Mutations in an antibody Fv against UPF0102 protein BLM37_03420

The binder covered a helix and the neighbouring strands and loops of UPF0102 protein BLM37_03420, from an unclassified Candidatus Gracilibacteria organism. This surface mixed charged side chains with aliphatic and aromatic ones. All structures and outcomes came from comparing computed models, and none was measured.

Target sequence, possibly one domain of the protein: MANISKNIGDVGEDIAARFLESKGYEILEKNFRVRGGEIDLIAKKEEKYFFVEVKFRKNSDFSHPLELFDFRKAKPFMRTFFEYISEKNIDEDDCQIDLIGILPTESGYRIFHKKSVEIDFENLHL

Starting Fv: VH: EVQLVESGGNLVQPGGSLRLSCEVSGFTLGDYHDSWVRQAPGQGLEWLSIIFDGGNKPYAESVKDRFTISRPDSKNTLYLQMNSLRAEDTGTYFCARADVELLLAMDVWGQGTTVTVSS VL: DIQMTQSPSSLSASVGDRVTITCQASQDVRIFLNWYQQKPGKAPKLLIYGASNLYTGVSSKFSGSGSGTHFTLTISSLQPEDIATYYCQQDYSKTVSFGGGTKVEIK

Modelled complex:
Amino acid sequence: MANISKNIGDVGEDIAARFLESKGYEILEKNFRVRGGEIDLIAKKEEKYFFVEVKFRKNSDFSHPLELFDFRKAKPFMRTFFEYISEKNIDEDDCQIDLIGILPTESGYRIFHKKSVEIDFENLHL
Amino acid sequence: EVQLVESGGNLVQPGGSLRLSCEVSGFTLGDYHDSWVRQAPGQGLEWLSIIFDGGNKPYAESVKDRFTISRPDSKNTLYLQMNSLRAEDTGTYFCARADVELLLAMDVWGQGTTVTVSS
Amino acid sequence: DIQMTQSPSSLSASVGDRVTITCQASQDVRIFLNWYQQKPGKAPKLLIYGASNLYTGVSSKFSGSGSGTHFTLTISSLQPEDIATYYCQQDYSKTVSFGGGTKVEIK
Repeated sequence: MANISKNIGDVGEDIAARFLESKGYEILEKNFRVRGGEIDLIAKKEEKYFFVEVKFRKNSDFSHPLELFDFRKAKPFMRTFFEYISEKNIDEDDCQIDLIGILPTESGYRIFHKKSVEIDFENLHL
Repeated sequence: EVQLVESGGNLVQPGGSLRLSCEVSGFTLGDYHDSWVRQAPGQGLEWLSIIFDGGNKPYAESVKDRFTISRPDSKNTLYLQMNSLRAEDTGTYFCARADVELLLAMDVWGQGTTVTVSS
Repeated sequence: DIQMTQSPSSLSASVGDRVTITCQASQDVRIFLNWYQQKPGKAPKLLIYGASNLYTGVSSKFSGSGSGTHFTLTISSLQPEDIATYYCQQDYSKTVSFGGGTKVEIK
């Protein structure tokens, strides 16, 4: 079974980007960074903007990838989100936050797309 | 047992047009990402176009603006409309299904249909 | 566009030999490199996807390795049924490209 190594780069974002493109999304940014945060993918489809966290699981872990969402990244993620939409003058109502989980298996890479992830802003102390 | 069967290959004159069909039968195990690949006699494989489930349709530069890939809403037939045909378009045309879980590798292929462009 | 260069263009080997075919990409394609086998008069068959993953049902005599711009396909013990042309193919970019092929024969 194939594993992504650090030496071949972070392929998980590339897999997620190709999956989204196959579903009609336009990839706007990969690894968009600001001071104190980053977002793995930013995409657009039908005038809506998608801010995507990508999780790649090792092949020995059979847990559902979405159960492995790392909430420790929520504050940096939301900081980056608000900076991007402010910079690009994008209405928050046109935005959606998604999670893509990738699980390598013996028959291929299973890809799970969780749409419209809710993040509790009151607990982030932005 | 998903099968792809191409049809519509024929002898045509340069400048002519031809439409190829690819019929899908059996069960489909993946997303609907369908591709056309051709092979000139004695030559290697040349990718032409893919239609993604989301509707995006990239083309190889060699056929851009002359060929059009389409898949009507029924989703069981893939088409390749070929216009302004040239002698170098002669070859065997395969349809193939790309699977996103295999990183878009083409795991199911038809047996091909032959197009000859000759004056 | 990403150019794929295969070498050798042809080779002849004895039954039981280990055979190695190489594929060079003009740009970094990460691991998005596939290998196909095509026998005369037949459609291609997928062997390896994502540089090193063996497709379901393919013999473990086939293995793939590499990343970035340099990739190999290895046949651990060549048999008569392995007479074919082998193609690498990248799908990292939006436009797909194949290598020129490597014809493998038994001497």

Binder residues carry H: for the heavy chain or L: for the light chain, and residues without a prefix belong to the target. Numbering is sequential along each chain and follows no antibody scheme.

The first mutant combined H:valine 100 to proline with L:phenylalanine 32 to glycine. H:Val100, in CDR-H3, had rested on Phe19, while L:Phe32, in CDR-L1, had lain across Asp14, Ile15 and Arg18 on the helix. Swapped into the starting design, the pair severely impaired predicted binding. The binder could no longer be placed reliably on the target. Glycine removed a broad packing surface and proline may have distorted the loop, but their effects could not be separated.

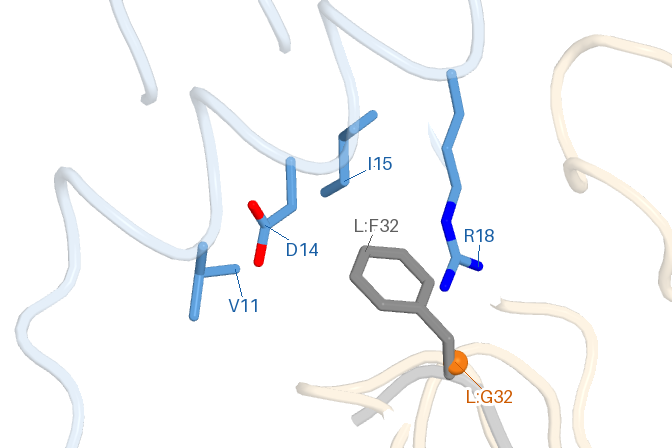
L:phenylalanine 32 to glycine beside Val11, Asp14, Ile15 and Arg18, with the old side chain gray, the new one orange and target residues blue. Dashes in these pictures mark polar contacts in a single prediction; the description keeps to bonds found in a majority of the models.

The next mutant paired H:valine 100 to isoleucine with L:lysine 94 to glutamine. The valine had contacted Phe19, and the lysine, in CDR-L3, had only grazed Glu21. With these mutations, the binder was predicted to bind more readily, and both were carried forward. H:Ile100 stayed on Phe19, while L:Gln94 made no lasting contact. Elsewhere, L:Tyr92 gained a backbone hydrogen bond to Arg18, and L:Ile31 lost its packing against Val11. Isoleucine's extra carbon may have filled the space beside Phe19 better, although this mutant alone could not assign the credit.

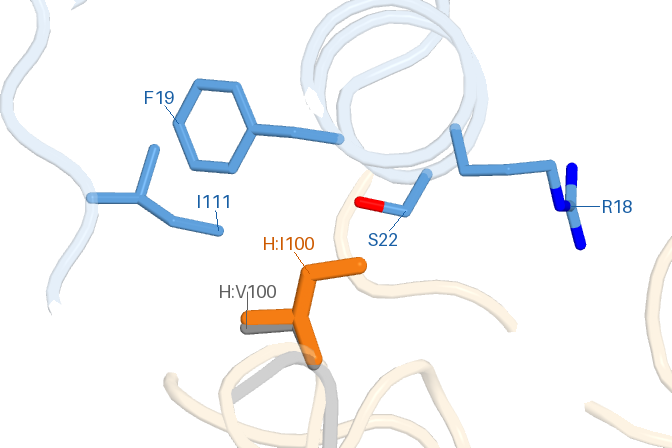
H:valine 100 to isoleucine, with Arg18, Phe19, Ser22 and Ile111.

H:aspartate 53 to lysine altered a CDR-H2 residue that had formed a salt bridge with Lys23. All told, this mutant was expected to bind far more weakly than the best design so far. The new lysine sat close to Lys23, so the likely cause was an attraction replaced by repulsion between positive charges.

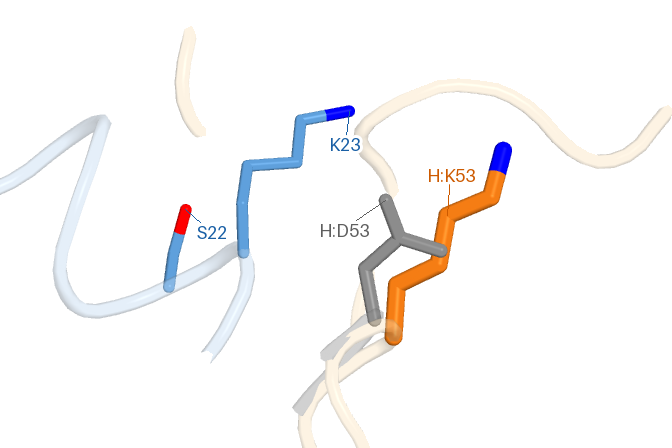
H:aspartate 53 to lysine, with Ser22 and Lys23.

H:phenylalanine 52 to tyrosine added a hydroxyl to the adjacent ring, which had leaned on Ser22. The effect on modelled binding was positive, and this mutant became the best design so far. H:Tyr52 kept the Ser22 contact and formed a hydrogen bond to Arg18, while L:Tyr92 gained one to Lys30. Tyrosine probably suited the site because it offered the arginine a polar partner without giving up the ring's packing.

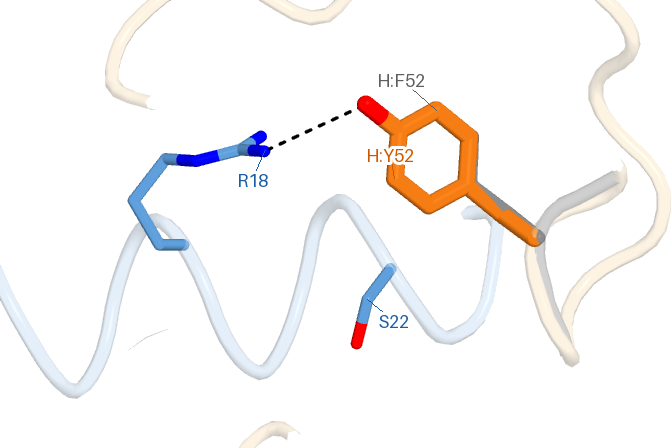
H:phenylalanine 52 to tyrosine, with Arg18 and Ser22.

L:arginine 30 to lysine came together with L:tyrosine 49 to methionine. The arginine, initially in a salt bridge with Asp14, by now lay against that residue and near the like charge of Lys30. The tyrosine, a framework residue, had hydrogen-bonded to the Gly108 backbone and pressed against Gly108 and Tyr109. After these mutations, the binder was predicted to hold the target much more loosely than the best design so far. No dependable arrangement of the complex emerged. Methionine lacked both the ring and the hydroxyl, a plausible cause, though the shorter side chain at L:30 may also have mattered.

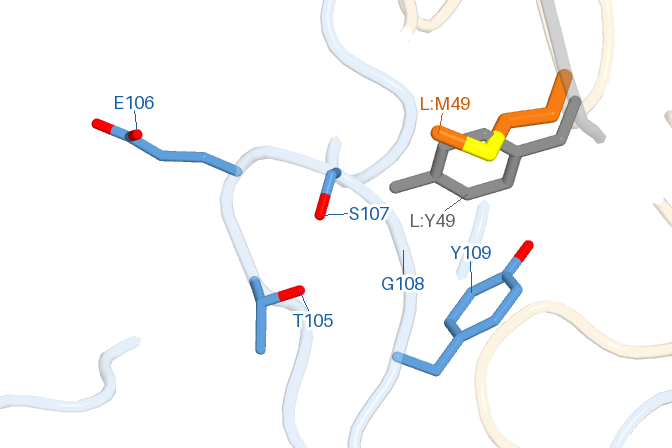
L:tyrosine 49 to methionine, with Thr105, Glu106, Ser107, Gly108 and Tyr109.

Another mutant joined L:phenylalanine 32 to glutamate with L:tyrosine 49 to lysine. The original rings had covered Asp14, Ile15 and Arg18 on the helix, and Gly108 and Tyr109 on the strand, respectively. For this pair, computed binding was far looser, and the binder's position was uncertain. Each mutation put a flexible, charged side chain where a flat ring had packed, and the glutamate might also have been repelled by Asp14. Either could have accounted for the loss.

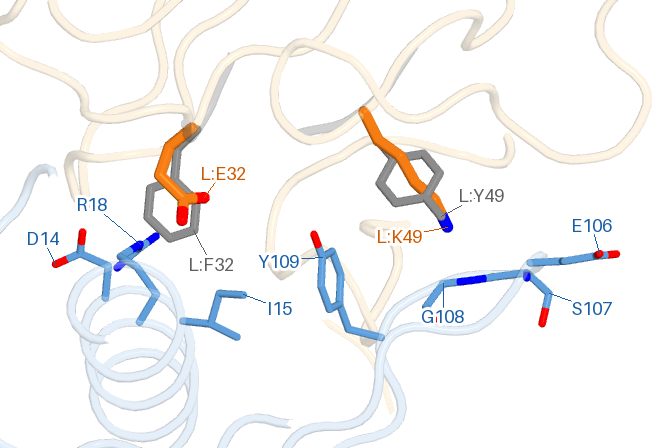
L:phenylalanine 32 to glutamate and L:tyrosine 49 to lysine, laid onto the earlier design's pose, with Asp14, Ile15, Arg18, Glu106, Ser107, Gly108 and Tyr109.

L:tyrosine 92 to arginine changed a CDR-L3 residue that had hydrogen bonds to Lys30 and, through backbone, to Arg18. Introduced into the best design so far, it impaired predicted binding. The arginine made neither bond and brought a positive charge near Lys30, while L:Phe32 lost its contact with Ile15. As at H:53, a basic residue facing a target lysine seemed unfavorable.

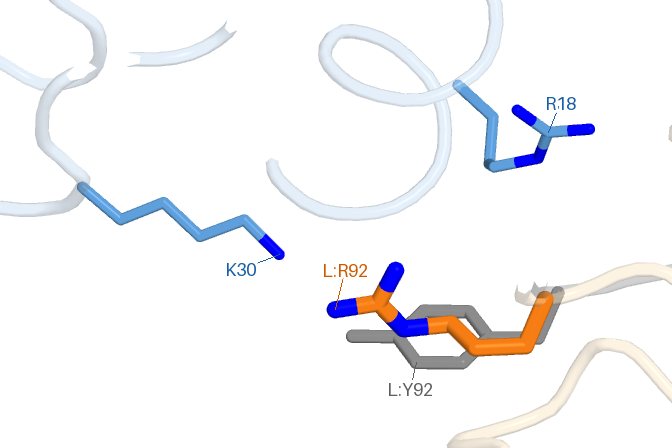
L:tyrosine 92 to arginine, with Arg18 and Lys30.

H:leucine 103 to histidine was tested with L:isoleucine 31 to lysine. The leucine, in CDR-H3, had nestled against Ile15 and Tyr109, whereas the isoleucine only brushed Val11. Carrying both mutations, the binder was expected to bind much less readily. The model gave no trustworthy placement. A polar ring at the leucine's hydrophobic site was the more obvious suspect, but the lysine could not be cleared.

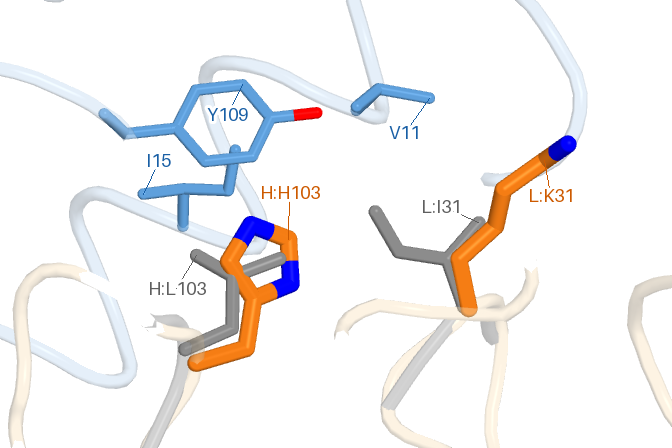
H:leucine 103 to histidine and L:isoleucine 31 to lysine, laid onto the earlier design's pose, with Val11, Ile15 and Tyr109.

H:leucine 104 to tyrosine and L:threonine 56 to histidine changed residues that had made only glancing contacts, the former with Arg18 and the latter with Glu106 and Ser107. Overall, the mutant was predicted to bind more weakly. H:Tyr104 settled against Arg18 and Ser22 and hydrogen-bonded to Ser22, while L:His56 had no persistent partner. However, the hydrogen bonds from H:Tyr52 to Arg18 and from L:Tyr92 to Lys30 disappeared. The larger ring may have gained its contacts at the expense of more useful ones, though the histidine's share was unknown.

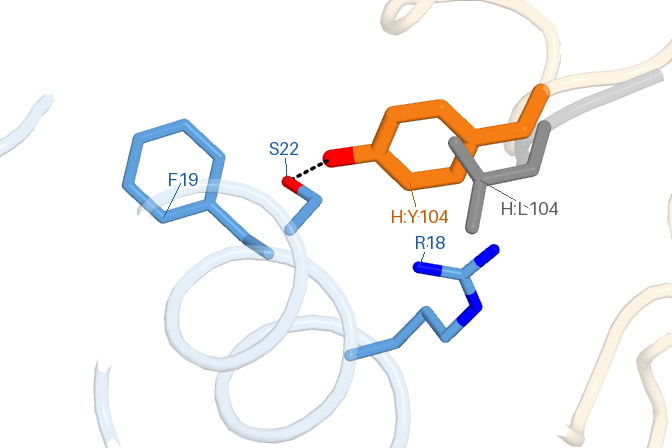
H:leucine 104 to tyrosine, with Arg18, Phe19 and Ser22.

H:glycine 54 to leucine added a side chain in CDR-H2 where the backbone had hydrogen-bonded to the backbone of Ser22. The computed effect on binding was strongly negative. The complex had no well-defined geometry. Glycine probably allowed a close approach to the end of the helix, or a loop conformation, that leucine could not accommodate.

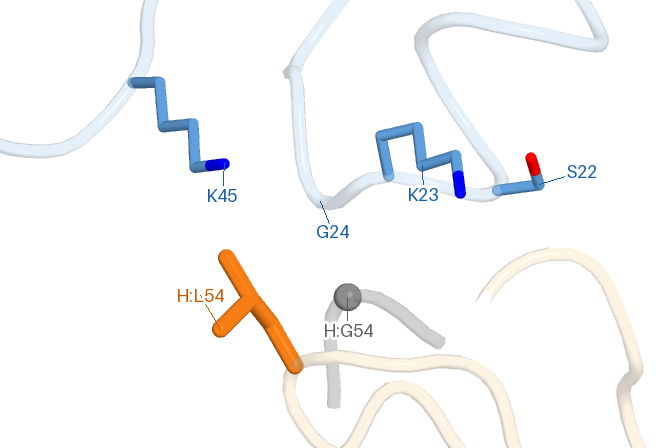
H:glycine 54 to leucine, with Ser22, Lys23, Gly24 and Lys45.

H:aspartate 31 to glutamate was combined with L:phenylalanine 32 to proline. The aspartate, in CDR-H1, had formed a salt bridge with Lys23, and the phenylalanine had spanned Asp14, Ile15 and Arg18. Afterwards, the binder's predicted hold was far looser than that of the best design so far. Neither new residue kept a stable contact. H:Ile100 now touched Arg18 and L:Ser93 made a backbone hydrogen bond to it, but L:Tyr92 lost its own, and L:Tyr49 lost its packing on Tyr109. Keeping the negative charge had not preserved the salt bridge in this setting. Every mutant lacking L:Phe32 fared much worse, which suggested that the ring mattered, although each carried a second mutation.

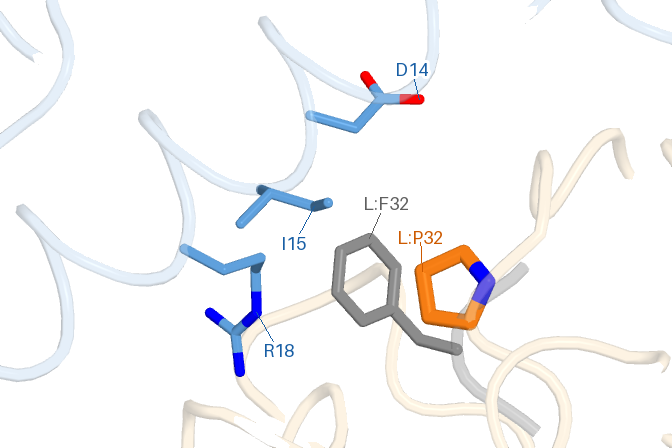
L:phenylalanine 32 to proline, with Asp14, Ile15 and Arg18.

L:glutamine 94 to lysine restored the starting residue at a position where glutamine was now skimming Arg18 and Glu21. In the model, this mutant bound about as well as the best design so far, which kept its glutamine. The lysine made only a faint contact with Arg18. This position thus appeared to contribute little, pointing to H:Ile100 as the likelier source of the earlier paired gain.

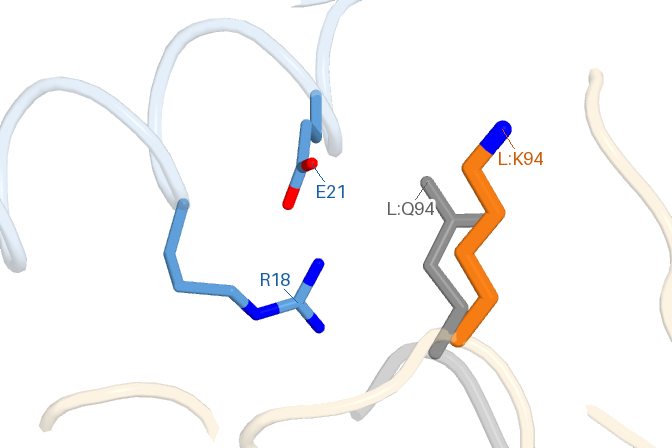
L:glutamine 94 to lysine, with Arg18 and Glu21.

H:leucine 103 to tyrosine revisited the contact with Ile15 and Tyr109, this time as a single mutation. Placed in the best design so far, it sharply impaired predicted binding. No credible binding position was found. Together with the histidine mutant, this suggested a site that suited a branched aliphatic side chain better than a rigid ring with a polar group.

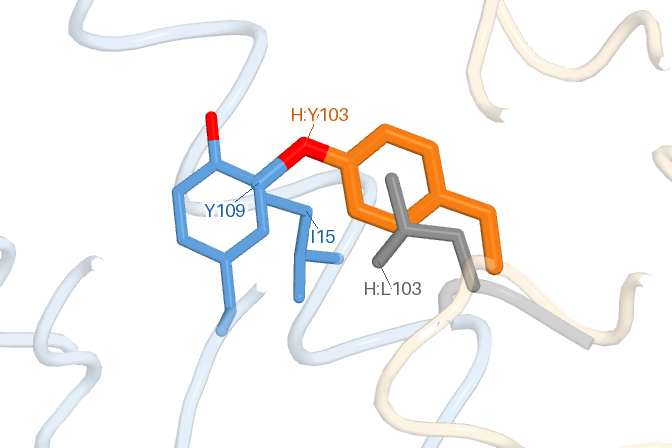
H:leucine 103 to tyrosine, with Ile15 and Tyr109.

H:glutamate 101 to asparagine was paired with L:tyrosine 49 to leucine. The glutamate, in CDR-H3, had lain against Tyr109 and shared a backbone-to-backbone hydrogen bond with it. The tyrosine had contacted Gly108 and Tyr109 and hydrogen-bonded to the Gly108 backbone. So mutated, the binder was expected to bind far less readily. Its placement was unresolved. Asparagine could in principle keep a backbone bond, whereas leucine could not supply the tyrosine's hydroxyl. That fitted the other losses involving L:49, but none of them isolated the position.

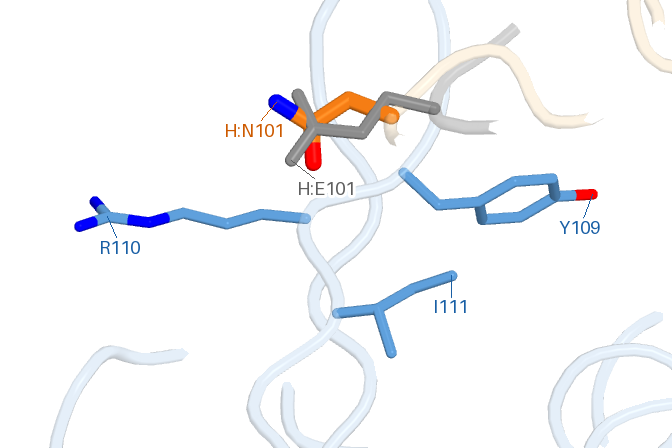
H:glutamate 101 to asparagine, with Tyr109, Arg110 and Ile111.

The best design overall carried H:valine 100 to isoleucine, H:phenylalanine 52 to tyrosine and L:lysine 94 to glutamine. It was predicted to bind far better than the starting Fv, and its interface was modelled with confidence.

Final Fv: VH: EVQLVESGGNLVQPGGSLRLSCEVSGFTLGDYHDSWVRQAPGQGLEWLSIIYDGGNKPYAESVKDRFTISRPDSKNTLYLQMNSLRAEDTGTYFCARADIELLLAMDVWGQGTTVTVSS VL: DIQMTQSPSSLSASVGDRVTITCQASQDVRIFLNWYQQKPGKAPKLLIYGASNLYTGVSSKFSGSGSGTHFTLTISSLQPEDIATYYCQQDYSQTVSFGGGTKVEIK

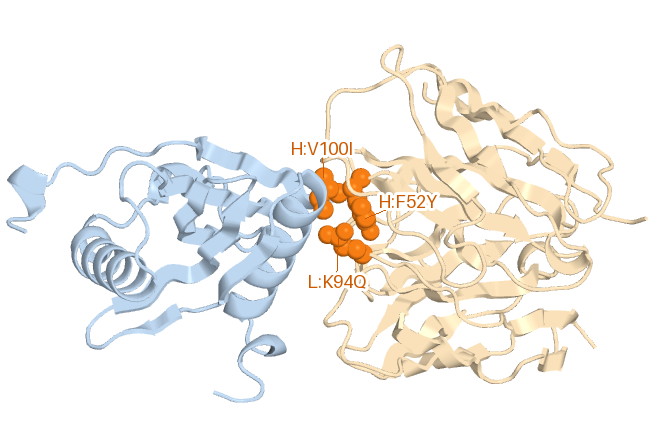
The whole final complex, with the target pale blue, the binder pale orange and the side chains that differ from the start as orange spheres.

For this target, the predictions favored aliphatic side chains on the hydrophobic patch, with isoleucine at H:100 against Phe19 and leucine at H:103 against Ile15 and Tyr109. Around that patch they favored polar partners for the basic residues: tyrosine at H:52 for Arg18, tyrosine at L:92 for Lys30, and aspartate at H:53 for Lys23. Glycine at H:54 appeared to preserve the backbone bond to Ser22. Evidence from paired mutations also supported keeping L:Phe32 on the helix, L:Tyr49 and H:Glu101 along the Gly108 and Tyr109 strand, and H:Asp31 at Lys23, while L:94 accepted either glutamine or lysine. The predictions argued against positive charges facing Lys23 or Lys30, polar rings at H:103, bulk at H:54, and new contacts that came at the cost of the existing hydrogen bonds to Arg18 and Lys30.